# Mutating a minibinder against a DUF86 domain-containing protein

The target was a DUF86 domain-containing protein from Planctomycetota.

Target sequence: MPRSEAQRLQDMRDACERIAGFLAGMDVDAFRADQRTIRAVLYDLVVLGEAAKGISPETRARFPHVPWKAVAGMKDVATHQYHGIMLELVWETVTVRVPELLRALT

Starting binder, 84 residues: NPKGEEPTPEDLYDLLLKFRKEFLEAYKKGGDRKEIVDKVGRKLLKELREKFADAEVGEFIFQMYVSLMKKQPKSRVEELIKEQ

Predicted structure:
Amino acid sequence: MPRSEAQRLQDMRDACERIAGFLAGMDVDAFRADQRTIRAVLYDLVVLGEAAKGISPETRARFPHVPWKAVAGMKDVATHQYHGIMLELVWETVTVRVPELLRALT
Amino acid sequence: NPKGEEPTPEDLYDLLLKFRKEFLEAYKKGGDRKEIVDKVGRKLLKELREKFADAEVGEFIFQMYVSLMKKQPKSRVEELIKEQ
Repeated sequence: MPRSEAQRLQDMRDACERIAGFLAGMDVDAFRADQRTIRAVLYDLVVLGEAAKGISPETRARFPHVPWKAVAGMKDVATHQYHGIMLELVWETVTVRVPELLRALT
Repeated sequence: NPKGEEPTPEDLYDLLLKFRKEFLEAYKKGGDRKEIVDKVGRKLLKELREKFADAEVGEFIFQMYVSLMKKQPKSRVEELIKEQ
């Protein structure tokens, strides 16, 4: 059975909370050096993007502060292991946008 | 990416490296960092909007990239220039 939209919204909130937990107490230098945390974060960006793709336009209208199309595109940022500039782009995404997304979904 | 298809990860990586090079060359010549980021960023935004079928995805990547470029300390910029 396909997941309901309520379940997909909860998947999104859970992924945001996991990312926040993974990054607690880190700066970008610690993140860059921690391959386990990097991979966990990239996985949850894919979870976010995939869950967002399953949300109907009607439900999206109920959360107007969520940038739905951009969130659905987060997997494009996360689908490859990146070095240098792309890893820093991931860091900016998860420290700036992910907390904003969690607030908009709560 | 012609015809509005999604860029490959390599197309995106190459584009972002191209614009990092433009930023770093402008920074190396001197000048106001915010003005350099804004000027280079206008070019990048145009290309990102054209590469993604959904322009909002390109705008998201643009916003995060510009935010990142504005925050880079001078020593990190100099390190990035050396990596080229």

All structures and binding effects here were computed from models of the complex, and none was measured.

## Helix 3 and the target's helical face

Round 1 combined F60E and M64F in the binder's third helix. Phe60 had rested against target Ala70, Met74, Thr93 and Arg97, and Met64 against target Glu92 and Arg97. Our model estimated that the pair diminished binding, and it could not place the binder reliably. Putting a carboxylate on a partly nonpolar patch may have been costly, as may the rigid ring at 64, but the two effects could not be separated.

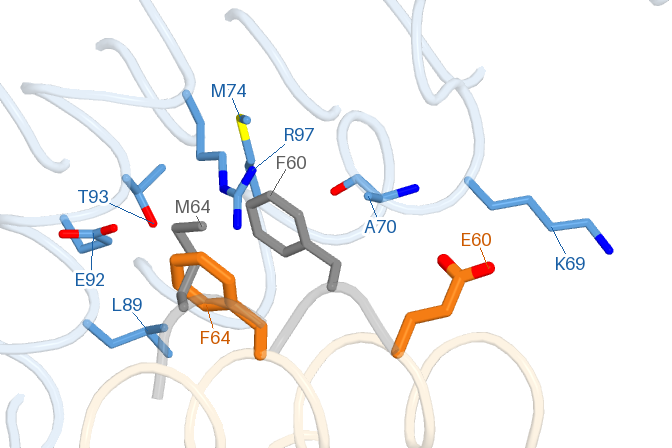
F60E and M64F near target Ala70, Met74, Glu92 and Arg97, with old side chains in gray, new ones in orange and target residues in blue. Each close-up shows one of several predicted models, with close polar atoms joined by dashes; the text goes by what most predictions agree on, which may be fewer bonds.

Round 2 tried E56F, replacing a glutamate that lay against target Lys69. The variant was thought to be less able to bind than the starting design, which remained the template. No dependable binding mode emerged. An acid plausibly suited the neighboring positive charge better than a phenyl ring did.

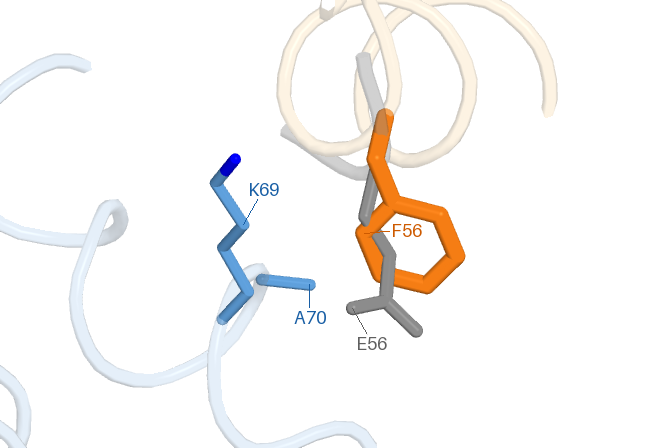
E56F beside target Lys69 and Ala70.

Round 3 made L68Y, where the leucine had touched only target Glu88. The modeled complex suggested tighter binding, and this became the template. Tyr68 spread across target Glu88, Trp91 and Glu92. Elsewhere, binder Tyr65 gained a hydrogen bond to target Glu88, binder Ile61 reached target Leu89, and binder Tyr13 met target His80, while binder Met64 left target Glu92. The broad ring probably covered the tryptophan and the glutamates' carbon stems better than leucine could.

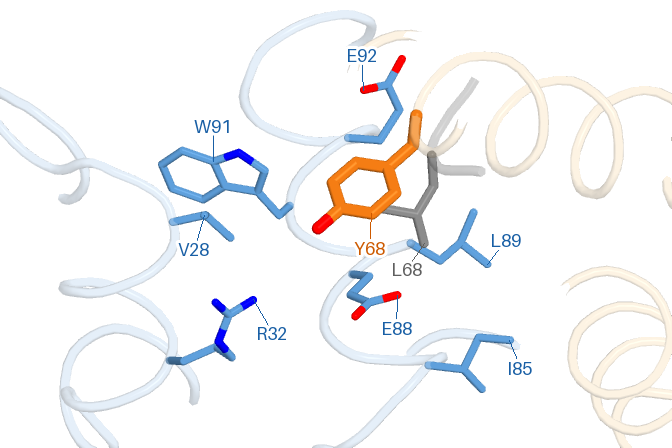
L68Y with target Glu88, Trp91 and Glu92.

Round 4 introduced F60W. In the new template, Phe60 sat against target Pro67 and Ala70. Carrying tryptophan there, the design was probably a stronger binder, and the mutation was kept. Trp60 retained both neighbors and extended to target Met74 and Arg97, although binder Tyr13 lost target His80. The larger indole likely filled this patch more completely, offering a flat surface to both methionine and arginine.

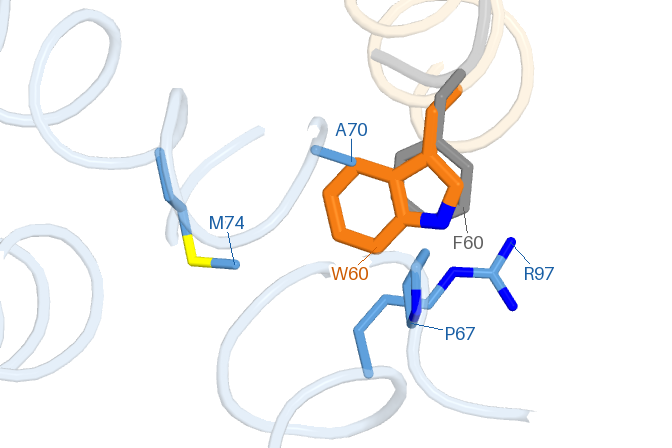
F60W among target Pro67, Ala70, Met74 and Arg97.

## Helices 1 and 3 across the interface

Round 5 paired P9I with Y68I. Binder Pro9, in helix 1, had touched target Asp76 and His80, while Tyr68 covered target Glu88, Trp91 and Glu92. Our model estimated that the pair reduced binding, so the template stood. Ile9 kept the proline's partners, whereas Ile68 traded target Trp91 for Leu89. Losing the aromatic contact was a plausible cause, though P9I could also have contributed.

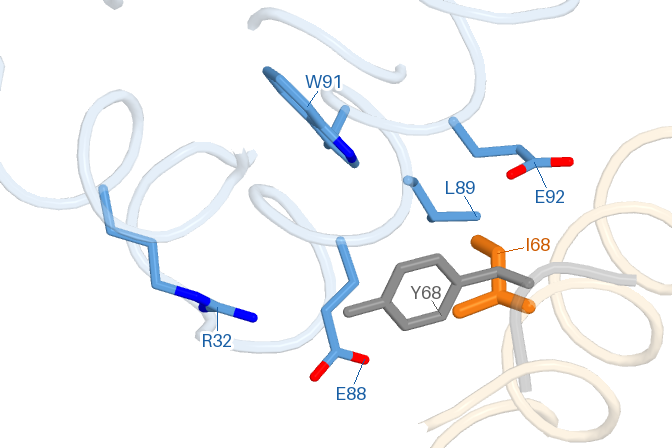
Y68I near target Glu88, Leu89, Trp91 and Glu92.

Round 6 combined Q63E and M64A. Gln63 had no consistent partner on the target, while Met64 now lay against target Leu89, Glu92, Thr93 and Arg97. This variant was thought to be better able to bind, and it became the template.

Glu63 only grazed target Arg97, and Ala64 brushed target Leu89, Glu92 and Arg97. Meanwhile, binder Leu16 reached target Leu89, and Trp60 gained a backbone-mediated hydrogen bond with target Arg97. A smaller residue at 64 may have let the helices settle closer, and Glu63 may have complemented the arginine's charge. Neither mutation was tested alone, so the credit belonged to the pair.

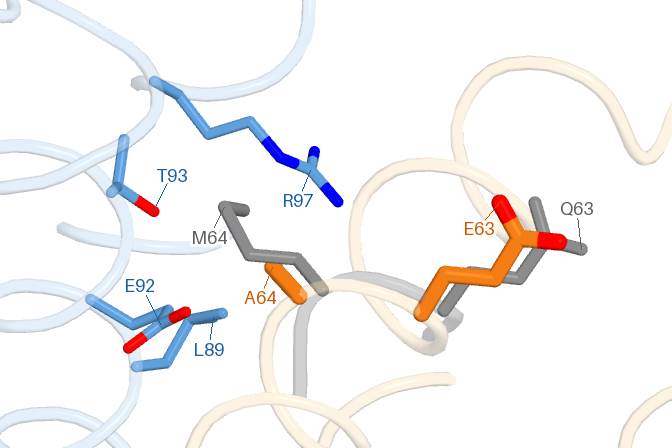
Q63E and M64A facing target Leu89, Glu92, Thr93 and Arg97.

Round 7 joined E56F to K71H. Binder Glu56 had leaned on target Lys69, and binder Lys71 had formed a salt bridge with target Glu92. The modeling suggested much looser binding than the template's and gave no trustworthy arrangement of the complex. Each mutation removed a charge facing an opposite one, which may have weakened both ends of helix 3 at once.

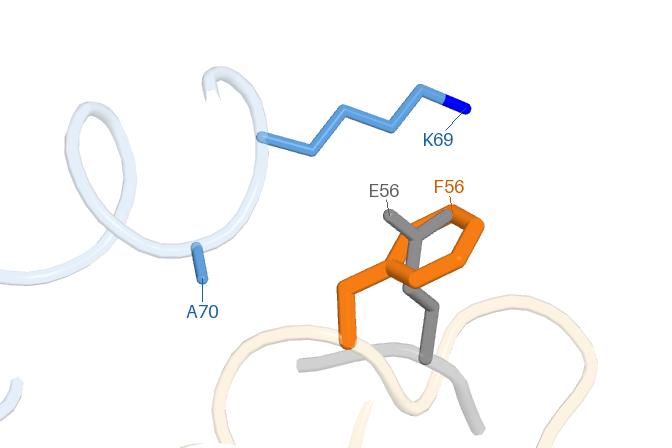
E56F next to target Lys69 and Ala70.

Round 8 tested E56S with Y65D. Glu56 had contacted target Lys69, while Tyr65 lay against target Ile85, Glu88 and Leu89 and hydrogen-bonded to Glu88. With both mutations, the design was probably a far weaker binder than the template.

Ser56 made only faint contact with target Lys69 and Ala70. Asp65 hydrogen-bonded to target Thr93 but sat close to the like-charged target Glu92. Other contacts shifted too: binder Arg20 left target Ile85 for a salt bridge with Glu92, and binder Ser67 lost its hydrogen bond to that glutamate. Lost nonpolar cover and charge repulsion could explain the drop, though the serine's share was unknown.

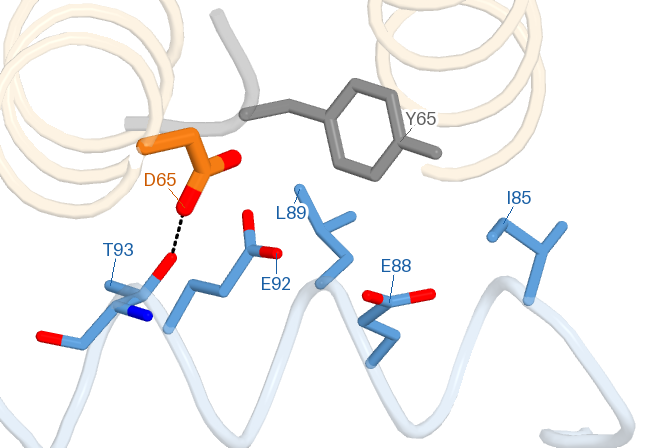
Y65D with target Ile85, Glu88, Leu89, Glu92 and Thr93.

Round 9 put P9Q together with E56F. Pro9 by then rested on target Asp76, Val77 and His80, and Glu56 on target Lys69. Our model estimated that the combination sharply diminished binding. Gln9 hydrogen-bonded to target Asp76 and His80 but gave up Val77, and Phe56 stayed against target Lys69. Binder Leu16 and Tyr65 both lost target Leu89. The new hydrogen bonds apparently did not compensate for the lost packing and the missing acid.

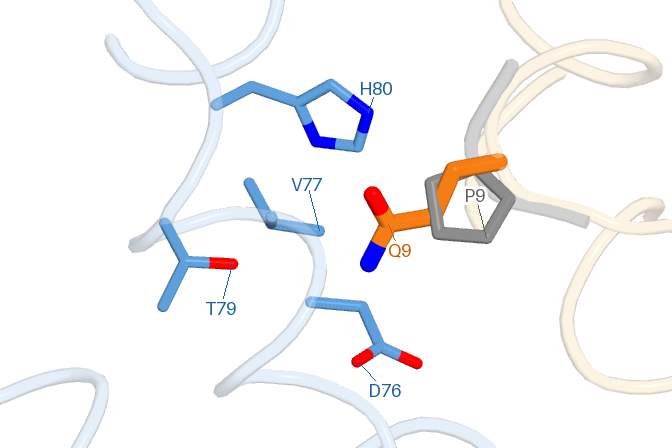
P9Q beside target Asp76, Val77 and His80.

## The acidic patch and the Lys69 edge

Round 10 made Y68K, replacing the ring that covered target Glu88, Trp91 and Glu92. The variant was thought to be much less able to bind than the template. Lys68 formed a salt bridge with target Glu92, hydrogen-bonded to target Thr95 and touched target Val96, but no longer reached Trp91. Binder Tyr65 also lost target Ile85 and Leu89, along with its hydrogen bond to Glu88. Lysine looked like a natural match for an acidic patch, yet the ring seemed more useful, perhaps because it also kept Tyr65 seated.

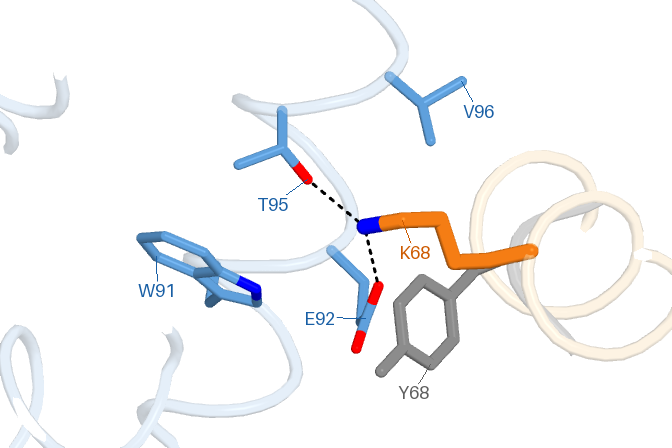
Y68K near target Trp91, Glu92, Thr95 and Val96, with the old binder laid onto the new pose.

Round 11 tried K71H alone, at the lysine salt-bridged to target Glu92. The modeled complex suggested looser binding than the template's. His71 made no lasting contact with the target. Histidine is shorter than lysine and mostly uncharged at neutral pH, so it probably could not replace the ion pair.

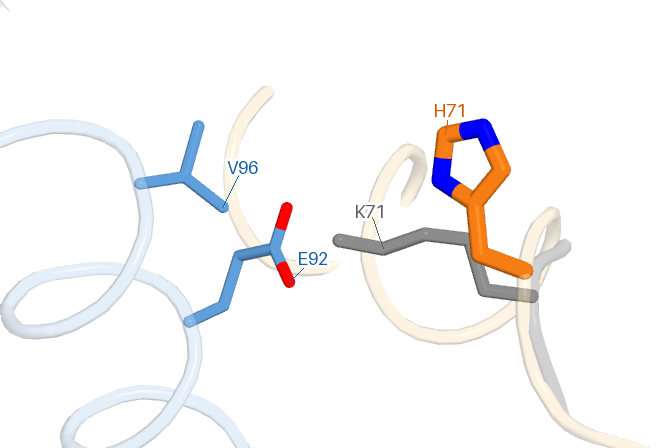
K71H near target Glu92 and Val96.

Round 12 combined E56F and Y65F. Glu56 had touched target Lys69, and Tyr65 had covered target Ile85 and Leu89 while hydrogen-bonding to Glu88. Carrying both phenylalanines, the design was probably a much weaker binder than the template, and its position on the target was uncertain. Either the missing acid or the missing hydroxyl could have been responsible.

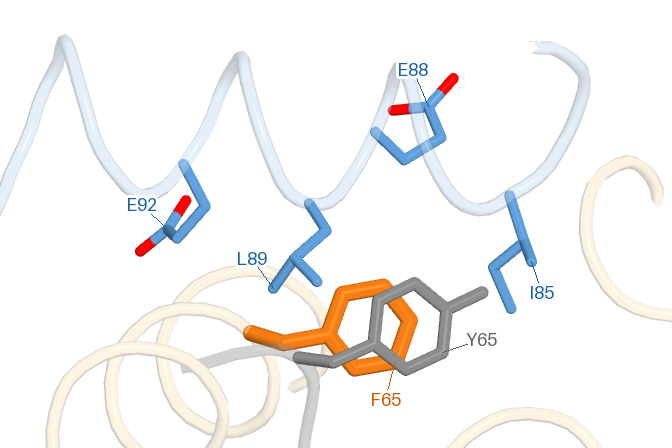
Y65F with target Ile85, Glu88, Leu89 and Glu92.

Round 13 applied E56F alone to this template, again at the glutamate beside target Lys69. Our model estimated a large loss of binding. Phe56 lay against target Lys69 and Ala70, but binder Val57 lost target Ala70 and binder Trp60 lost target Pro67. The ring may have displaced its neighbors as well as removing a favorable charge. This mutation was thus enough to produce a large predicted drop without its partners from rounds 7, 9 and 12.

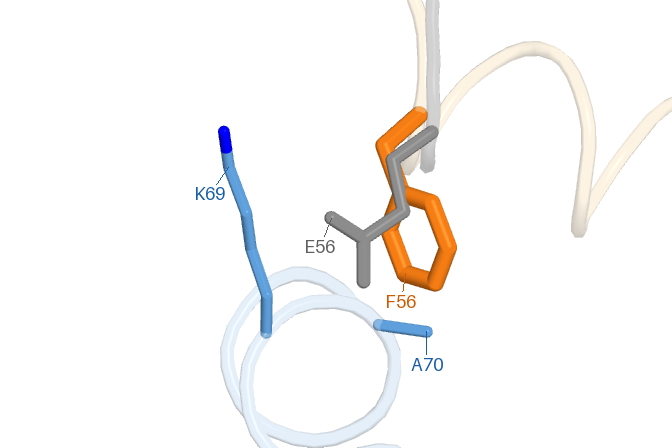
E56F against target Lys69 and Ala70.

Round 14 isolated Y65F, at the tyrosine that touched target Ile85 and Leu89 and hydrogen-bonded to Glu88. The variant was thought to be far less able to bind than the template, and no credible docking arrangement was found. Since phenylalanine lacks only the hydroxyl, the hydrogen bond was the likely missing piece. Together with Y65D, this suggested that the site needed both a ring and a polar tip.

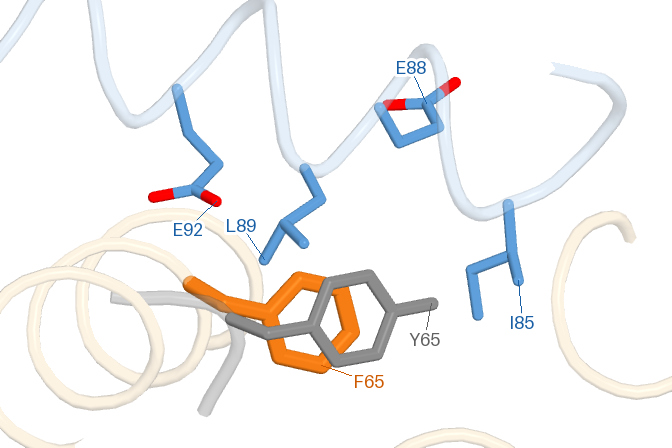
Y65F facing target Ile85, Glu88, Leu89 and Glu92.

## Positions behind and along the contact face

Round 15 made L24I in helix 1, where the leucine had no regular contact with the target. The modeled complex suggested much looser binding than the template's. Ile24 did not engage the target either, but binder Leu17 and Tyr65 lost target Ile85, and Tyr65 lost its hydrogen bond to target Glu88. New contacts appeared, including a salt bridge from binder Glu63 to target Arg97. A beta-branched side chain may have disturbed the binder's own helix packing and shifted the binding face indirectly.

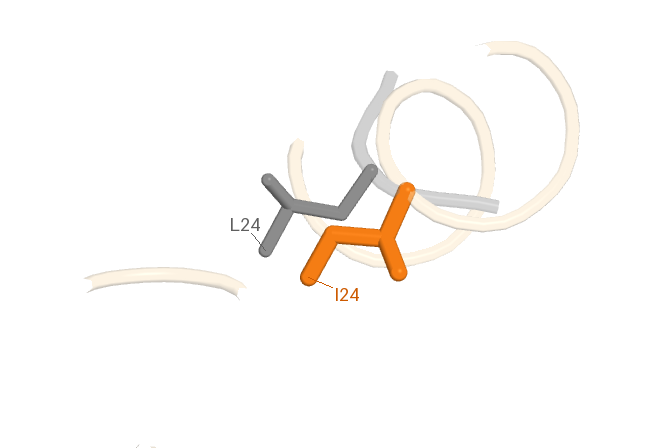
L24I, with the old binder laid onto the new pose and no target residue near enough to draw.

Round 16 tested Q72L, at a binder loop residue with no persistent target partner. With this mutation, the design was probably a weaker binder than the template. Leu72 also stayed clear of the target, and binder Leu16 lost target Leu89. The contacts did little to explain the result.

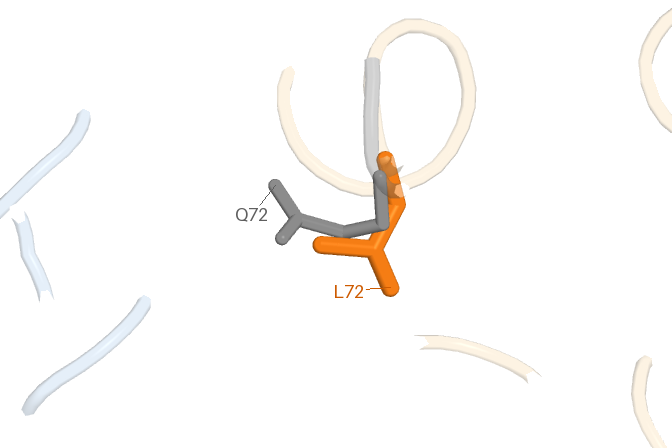
Q72L, with no target residue close enough to be shown.

Round 17 introduced V57S, where the valine had nestled against target Lys69, Ala70 and Gly73. Our model estimated that binding fell steeply from the template's. Ser57 kept only target Ala70, and binder Trp60 lost its backbone hydrogen bond with target Arg97. Alanine and glycine leave a shallow, nonpolar stretch on a helix, which valine probably filled better than a small polar serine.

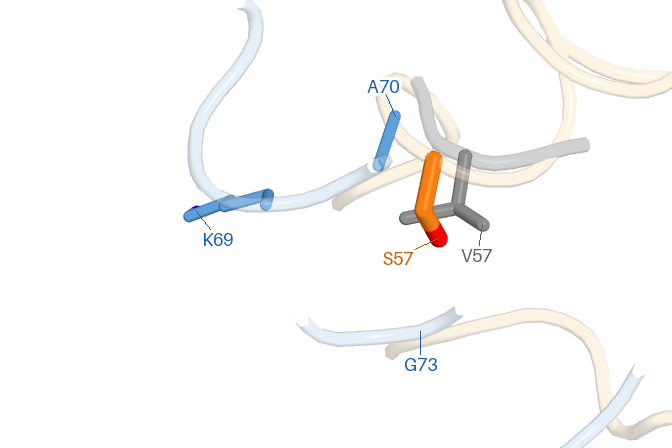
V57S over target Lys69, Ala70 and Gly73.

Round 18 made A64E, where the alanine had lightly brushed target Leu89, Glu92 and Arg97. The variant was thought to be much less able to bind than the template. Glu64 formed a salt bridge with target Arg97 but also pressed against the like-charged target Glu92. Binder Leu16, Val57 and Trp60 lost target Leu89, Ala70 and Pro67, respectively. Repulsion and added bulk likely outweighed the new ion pair.

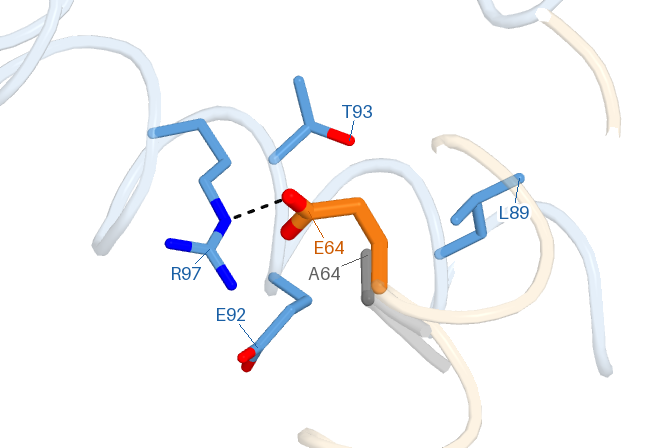
A64E among target Leu89, Glu92, Thr93 and Arg97.

## The whole interface

The best design was the template from round 6, carrying F60W, Q63E, M64A and L68Y. It was predicted to bind far better than the starting design, with a confidently modeled interface.

Final sequence: NPKGEEPTPEDLYDLLLKFRKEFLEAYKKGGDRKEIVDKVGRKLLKELREKFADAEVGEWIFEAYVSYMKKQPKSRVEELIKEQ

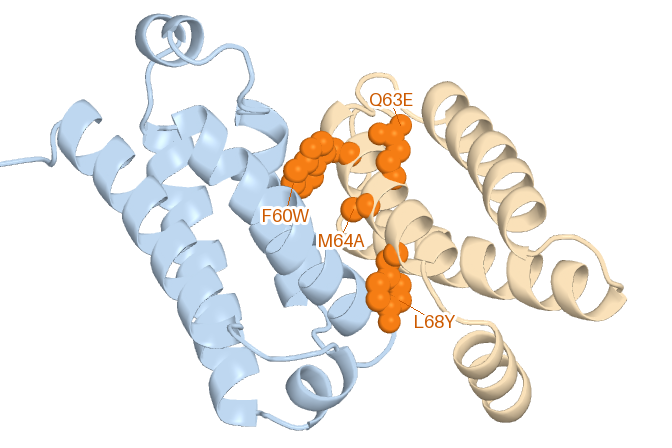
The final complex, with the target in pale blue, the binder in pale orange and the side chains that differ from the start as orange spheres.

The predictions favored a binder whose helix 3 presented broad aromatic side chains: Trp60 over target Pro67, Ala70, Met74 and Arg97, and Tyr68 over target Glu88, Trp91 and Glu92. Between them, Tyr65 covered target Ile85 and Leu89 and appeared to need its hydroxyl for target Glu88. Position 57 suited a compact nonpolar residue, and a small Ala64 did well in combination with Glu63.

At the ends of that helix, the models preferred opposite charges across the interface, with Glu56 beside target Lys69 and Lys71 paired with target Glu92. Helix 1 supplied further packing through Pro9, Leu12, Tyr13, Leu16 and Leu17, along the target surface from Asp76 to Leu89.

The predictions argued against phenylalanine at 56, acids crowded against target Glu92, and giving up close packing for a new salt bridge or hydrogen bond. They also favored leaving binder Leu24 and Gln72 alone, even though neither made steady contact with the target.